Q: What surface of the target, an aminopeptidase from Gammaproteobacteria, does this minibinder cover?

Target sequence: MKSPAKARKDKEKVIDEVWTDERIKEFLGTITPSQAGTKFPGDHDFYVLLRAYQAMRLEDFEKFLGYFKDDGGNLEARNGRDQTLKSFIRSHRKSQPFIDALDSAIAN

Starting binder: MTREELIEKLTEKMYRVAKEFAAEGINLAEPVKFLLKSEMVNEFLPQDAEPNEKLWREMERIVDKIVERVLAEQ

Modelled complex:
């Protein structure tokens, strides 16, 4: 028994998930552990960057970094272990393009 | 380890963390849920997973169920 309709829907779903600028900008308003009553260690901006990194394809992340900088965000924000996002994600296997994006955003 | 085994282990770990937060009187609202979701996602990234919102939302659904369970036990 073959049911090809599901495979087509999966392809269409992937294509339909191209992000708008508005969706990317929503991440600037991320509610993070450092804001609420938890008073969790680390900079708010670190967790905003982490949320974006964990969610976004590279091209979307690159756009996000532009918006983040324009909003006055700190690209070198640190977690409670004194790590920047760049340092934190260095061990991730597929992180190098995202590290390159961070370096470019910091330099420019 | 299989994806299912990793998810089961992470779910159990996050359940224990959520119980500890609740026992300390910490509200299990979005800031705490962020920590739990982020930790689960972070454990996938060294294993060839790419960053993506689908993974985040999958972990979010698990964390929401964990929090519901902890709150129901109170």
């Amino acid at each position: 028994m073959k049911s090809p309709a599901k495979a087509r829907k999966d392809k269409e779903k992937v294509i339909d998930e191209v992000w708008t600028d508005e969706r990317i900008k929503e991440f600037l308003g991320t509610i993070t552990p450092s804001q609420a009553g938890t008073k969790f260690p680390g900079d708010h901006d670190f967790y905003v960057l982490l949320r974006a990194y964990q969610a976004m394809r590279l091209e979307d992340f690159e756009k996000f970094l532009g918006y983040f900088k324009d909003d006055g965000g700190n690209l070198e924000a640190r977690n409670g272990r004194d790590q920047t996002l760049k340092s934190f994600i260095r061990s991730h296997r597929k992180s190098q393009p995202f590290i390159d994006a961070l370096d470019s955003a910091i330099a420019n | 380890m299989t994806r299912e085994e990793l998810i089961e282990k992470l779910t159990e770990k996050m359940y224990r963390v959520a119980k500890e937060f609740a026992a300390e009187g910490i509200n299990l609202a979005e800031p705490v849920k962020f920590l739990l979701k982020s930790e689960m996602v972070n454990e996938f990234l060294p294993q060839d997973a790419e960053p993506n919102e689908k993974l985040w939302r999958e972990m979010e659904r698990i964390v929401d169920k964990i929090v519901e369970r902890v709150l129901a036990e109170q």

A: It covers a patch of helices and loops. The target offers nonpolar side chains at Pro33, Phe40, Tyr47, Tyr53 and Phe88, polar ones at Gln54 and His92, and positive charges at Arg51, Arg93 and Lys94. The binder meets them with its second helix, the following loop and the start of its third helix. All structures and outcomes here are computed predictions, not measurements.

Q: With the starting design as the reference, what does N42H do in the first trial?

A: It is predicted to be tolerated, with no clear gain, and the reference stays. Like asparagine, histidine at this second-helix position rests against the target's Phe88 and hydrogen-bonds to His92. It also packs against His92.

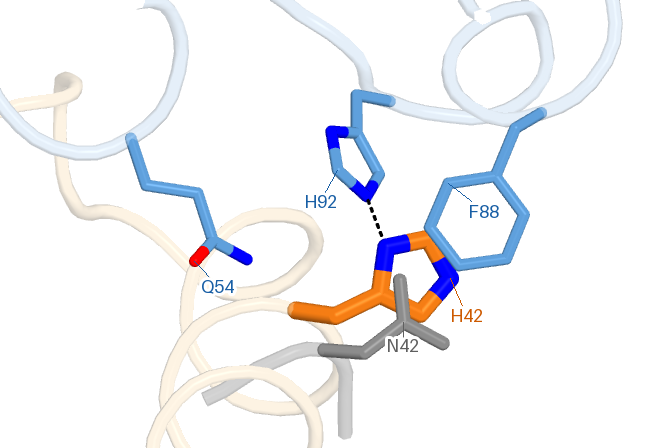
N42H near the target's Gln54, Phe88 and His92, with the old side chain gray, the new one orange and target residues blue. The close-ups each come from a single predicted structure, whose polar contacts are dashed; the description keeps to bonds found in a majority of the models.

Q: What about K54S, in the third helix?

A: It comes out ahead in the prediction and becomes the reference. The binder's lysine only grazes the target's Lys13, while serine makes no lasting contact. Removing a positive charge near another may help. Elsewhere, the binder's Glu30 now touches the target's Ile31.

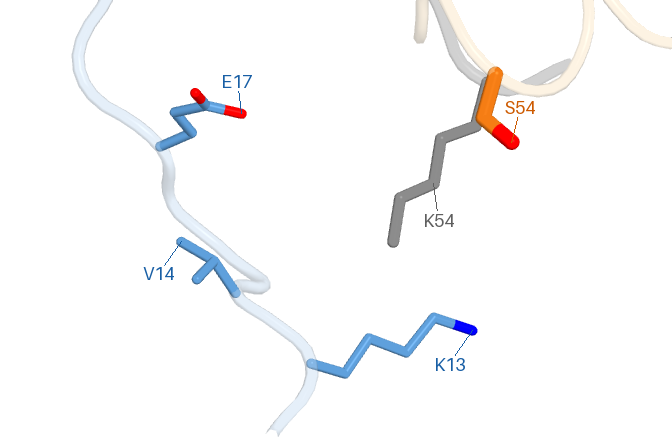
K54S with the target's Lys13, Val14 and Glu17.

Q: And P31A, Q47N and W56Y together?

A: They are predicted to be very damaging, leaving no reliable bound arrangement. In the reference, the binder's Pro31 sits against the target's Ile31 and Thr38, Trp56 lies on Arg51, and Gln47 just brushes Arg93. Smaller side chains may give up useful packing, but no single change can be blamed.

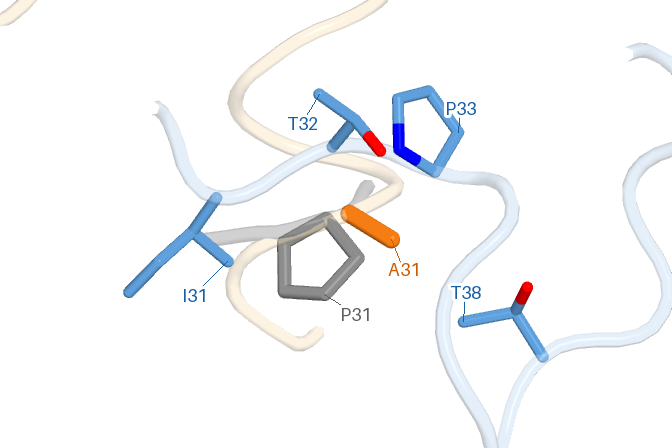
P31A with the target's Ile31, Pro33 and Thr38.

Q: How does N42H fare now that the binder carries Ser54?

A: This time it comes out behind in the prediction and is dropped. Histidine keeps the hydrogen bond to the target's His92 but loses Phe88. The binder's Glu30, Phe34 and Pro46 also lose contact with Ile31, Thr30 and His92, respectively. Why the distant serine should matter is unclear.

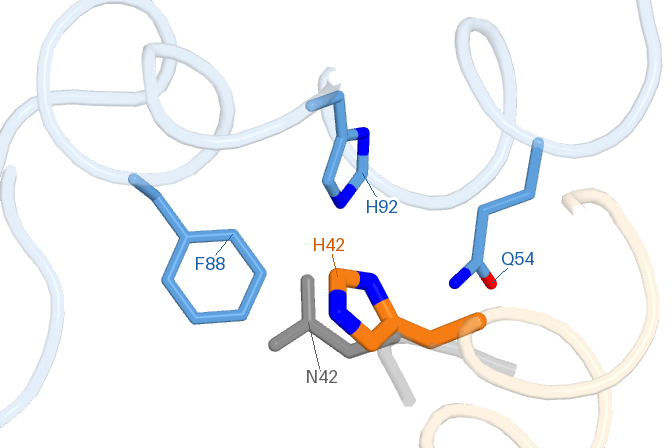
N42H with the target's Gln54, Phe88 and His92.

Q: What happens with F34W, S38T, E53M and R57H?

A: The set is expected to hurt badly, and the binder has no dependable placement. Its Phe34 normally fits among the target's Thr30, Pro33, Tyr47 and Arg51, and Ser38 has a backbone hydrogen bond with Gln54. Larger or branched replacements may crowd these sites. Methionine cannot keep Glu53's salt bridge to the target's Arg51, and any relief from removing the binder's Arg57 near that same charge is not enough.

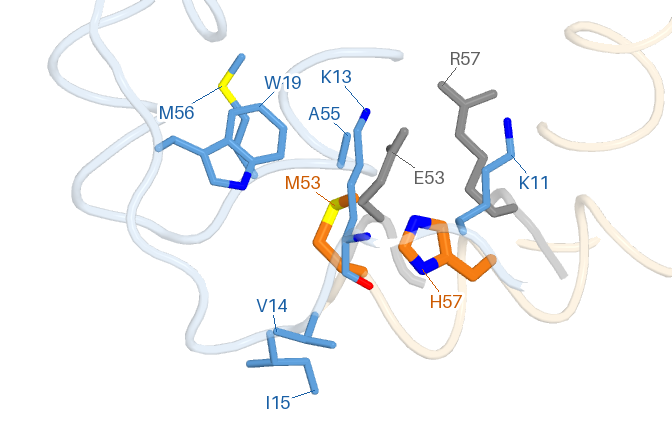
E53M and R57H with the target's Trp19, Ala55 and Met56.

Q: What does S38N do alone?

A: It is predicted to impair binding severely, with no convincing complex. The binder's serine lies close enough to the target's Gln54 for a backbone hydrogen bond, so there may be little room for a longer side chain.

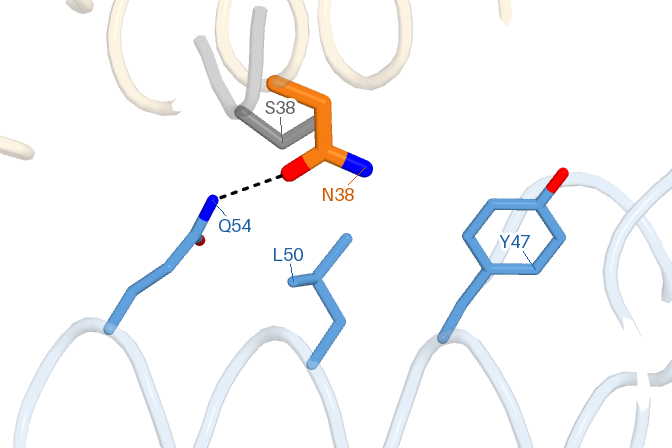
S38N with the target's Tyr47, Leu50 and Gln54.

Q: How about L35N, N52V and E53K?

A: They come out far behind in the prediction, and no trustworthy fit emerges. The binder's Leu35 covers the target's Pro33 and Phe40, a greasy patch ill suited to asparagine. Its Asn52 pairs backbone to backbone with Gln54, and valine might distort that loop. Lysine replaces Glu53's attraction to Arg51 with likely repulsion. Any of these could contribute.

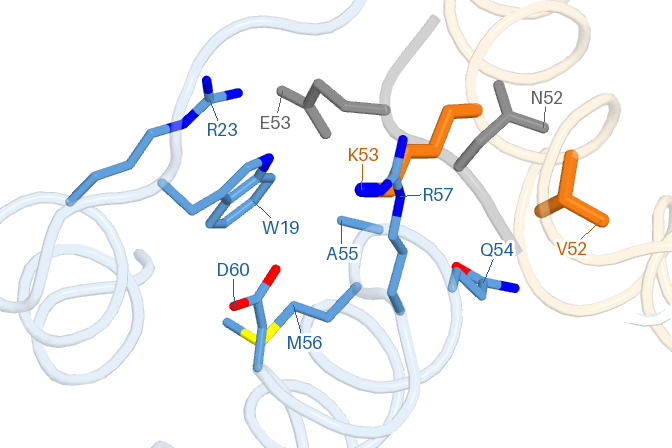
E53K and N52V with the target's Trp19, Arg23, Gln54 and Ala55.

Q: What follows from L45Q, in the second helix?

A: It is expected to hurt, so leucine stays. Leucine nestles against the target's Tyr53 and His92, whereas glutamine keeps His92 but trades Tyr53 for Gln54. The aromatic ring probably favors a nonpolar neighbor, and a new contact between the binder's Pro31 and the target's Pro33 does not compensate.

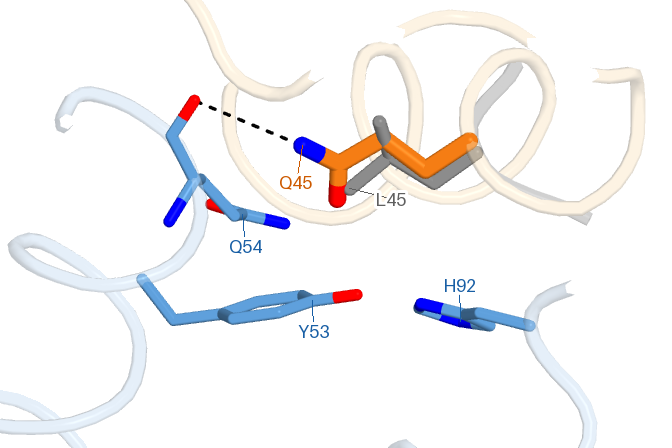
L45Q with the target's Tyr53, Gln54 and His92.

Q: And F34L, V41L and Q47A?

A: The prediction puts them far behind, with no credible binding position. Leucine lacks the flat ring that the binder's Phe34 sets between the target's Tyr47 and Arg51. V41L adds bulk against Gln54, while Q47A removes only a glancing contact with Arg93. Their separate effects are unknown.

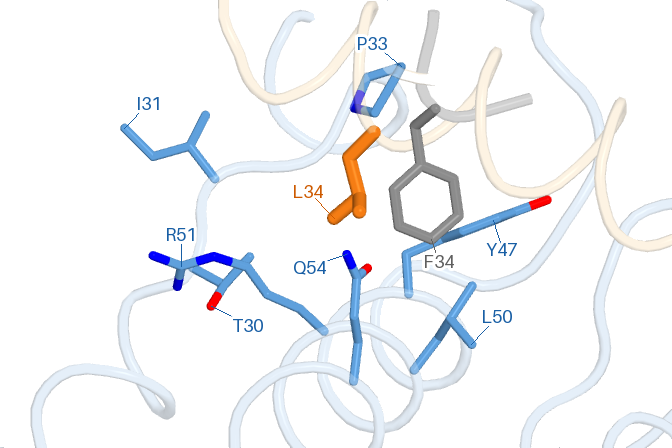
F34L with the target's Thr30, Pro33, Tyr47 and Arg51.

Q: What do V41Y, P46K, D48E and N52I do?

A: Together they are predicted to be highly damaging. The binder's Tyr41 still touches the target's Gln54, and Lys46 meets Ser91 where proline met His92. Glu48 loses aspartate's salt bridge to Arg93 and backbone hydrogen bond to Lys94. The binder's Ile52 and Ser38 both lack the earlier backbone bonds to Gln54. This loss of polar anchors may explain the result.

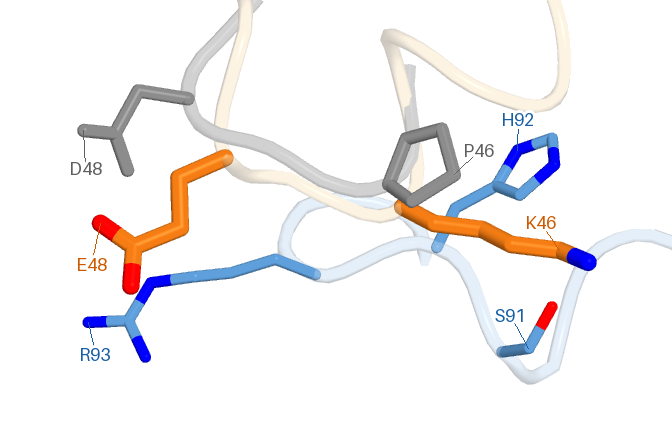
P46K and D48E with the target's Ser91, His92 and Arg93.

Q: What about N42H with P46L and Q47F?

A: This trial comes out far ahead in the prediction and becomes the reference. The binder's His42 retains the contacts with the target's Phe88 and His92. Leu46 reaches Ser91 as well as His92, while Phe47 has no persistent partner.

The binder's Leu45 gains a backbone hydrogen bond with Arg93, and Pro31 shifts from Ile31 toward Pro33 and Phe40. Replacing the rigid Pro46 may let the helix end settle against the target's loop, though no trial isolates that change.

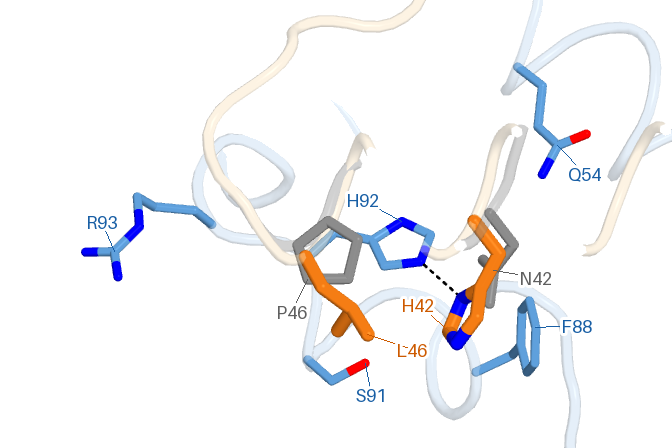
N42H and P46L with the target's Phe88, Ser91, His92 and Arg93.

Q: How do V41L, E50W and E53A fare?

A: They are predicted to impair binding greatly. The binder's Leu41 still meets the target's Gln54. Trp50 spreads over Lys94, Pro97 and Phe98 but gives up the salt bridge to Lys94. Ala53 keeps the backbone bond to Ala55 but loses the salt bridges to Arg23 and Arg51. The binder's Pro31 and Val32 also leave Phe40. Added packing apparently cannot offset these losses.

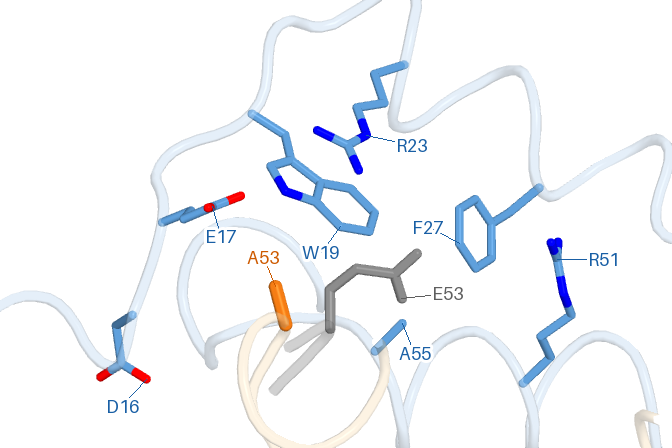
E53A with the target's Trp19, Arg23, Arg51 and Ala55.

Q: What does H42S do?

A: It is predicted to be tolerated, with little difference, so the reference keeps histidine. Serine still touches the target's Phe88 and hydrogen-bonds to Gln54 instead of His92. The position seems to accept different polar side chains.

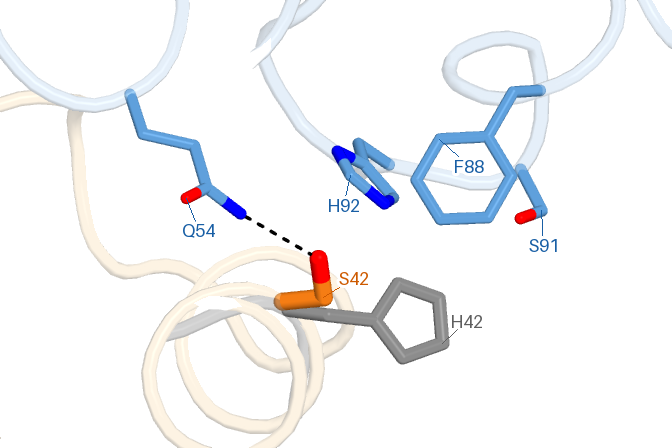
H42S with the target's Gln54, Phe88 and His92.

Q: And E24Q, N27P, K37A and E68K?

A: They are predicted to be advantageous and form the new reference. None of these binder positions holds a steady target contact before or after. Elsewhere, the binder's Ile26 gains contact with the target's Phe40, Leu35 reaches Tyr47, and Trp56 hydrogen-bonds to Gln54. The effect is presumably indirect, perhaps through proline stiffening the loop before the second helix.

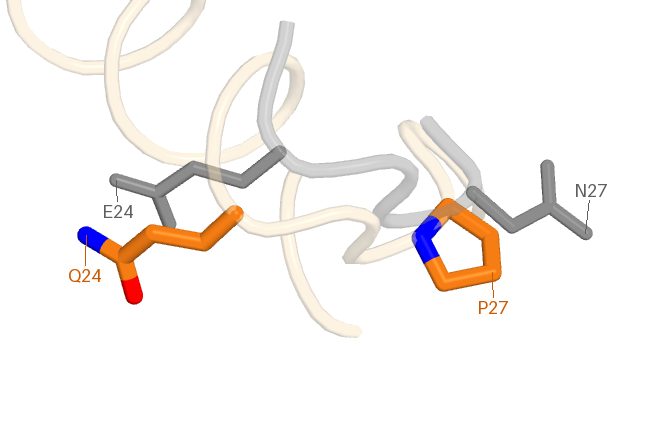
E24Q and N27P, with no target residue close enough to be drawn.

Q: What happens with S38H?

A: It is expected to hurt considerably. Histidine keeps the backbone hydrogen bond with the target's Gln54 and adds packing on Leu50 and Phe88. However, the binder's Pro31 loses Thr38 and Phe40, and Val32 loses Phe40 too. As with asparagine, extra bulk here may prevent the helix from seating properly.

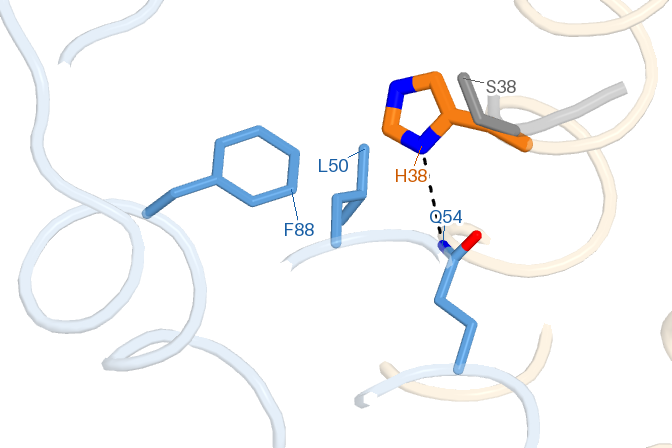
S38H with the target's Leu50, Gln54 and Phe88.

Q: What about P31N, L35I and L45G?

A: They are predicted to be severely damaging, and no well-defined complex remains. The binder's Pro31 and Leu35 both cover the target's Pro33 and Phe40, where a polar or differently branched side chain may fit poorly. Glycine removes Leu45's packing on Tyr53 and His92 and may loosen the helix. The blame cannot be divided.

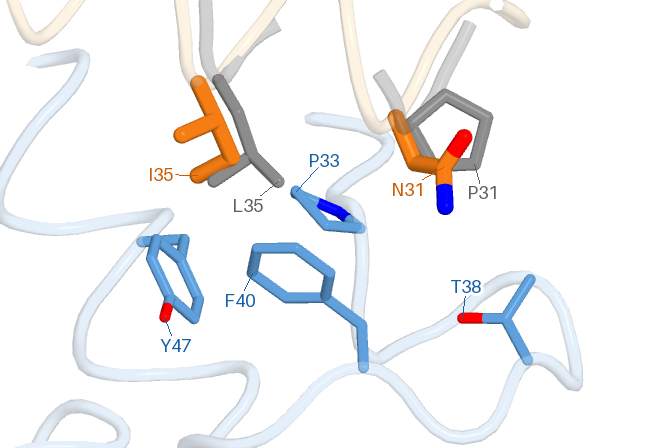
P31N and L35I with the target's Pro33, Thr38, Phe40 and Tyr47.

Q: Which design is best overall?

A: The one carrying E24Q, N27P, K37A, N42H, P46L, Q47F, K54S and E68K, which comes out far ahead of the start in the prediction, with a confidently modelled interface.

Final binder: MTREELIEKLTEKMYRVAKEFAAQGIPLAEPVKFLLASEMVHEFLLFDAEPNESLWREMERIVDKIVKRVLAEQ

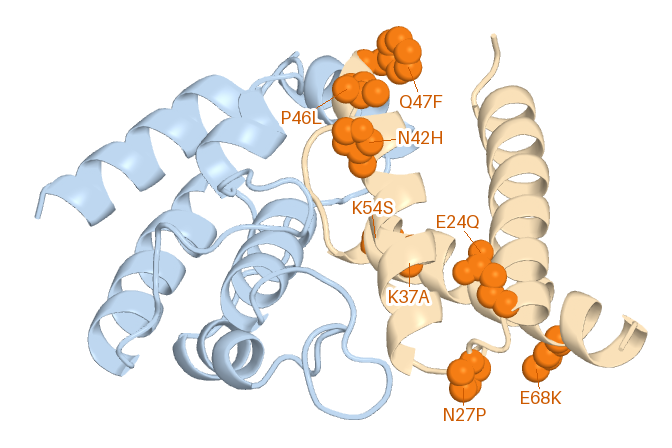
The final complex, with the target pale blue, the binder pale orange and side chains that differ from the start as orange spheres.

Q: What does this target want from a binder?

A: The predictions favor nonpolar cover from the binder's Pro31, Phe34 and Leu35 over the target's Pro33, Phe40 and Tyr47, and from Leu45 and Leu46 around His92. They favor a small serine at binder position 38, while position 42 can take several polar residues.

The favored design also keeps backbone hydrogen bonds from binder positions 45, 47, 48, 52 and 53, and sets Trp56 against the target's Arg51 and Gln54. Its acidic Glu50 and Glu53 pair with the target's Lys94 and Arg51.

Single changes argue against bulk at binder position 38 and a polar replacement for Leu45. Grouped changes suggest, less certainly, avoiding the loss of those acidic residues or reshaping the nonpolar patch. Extra contacts alone do not promise better predicted binding.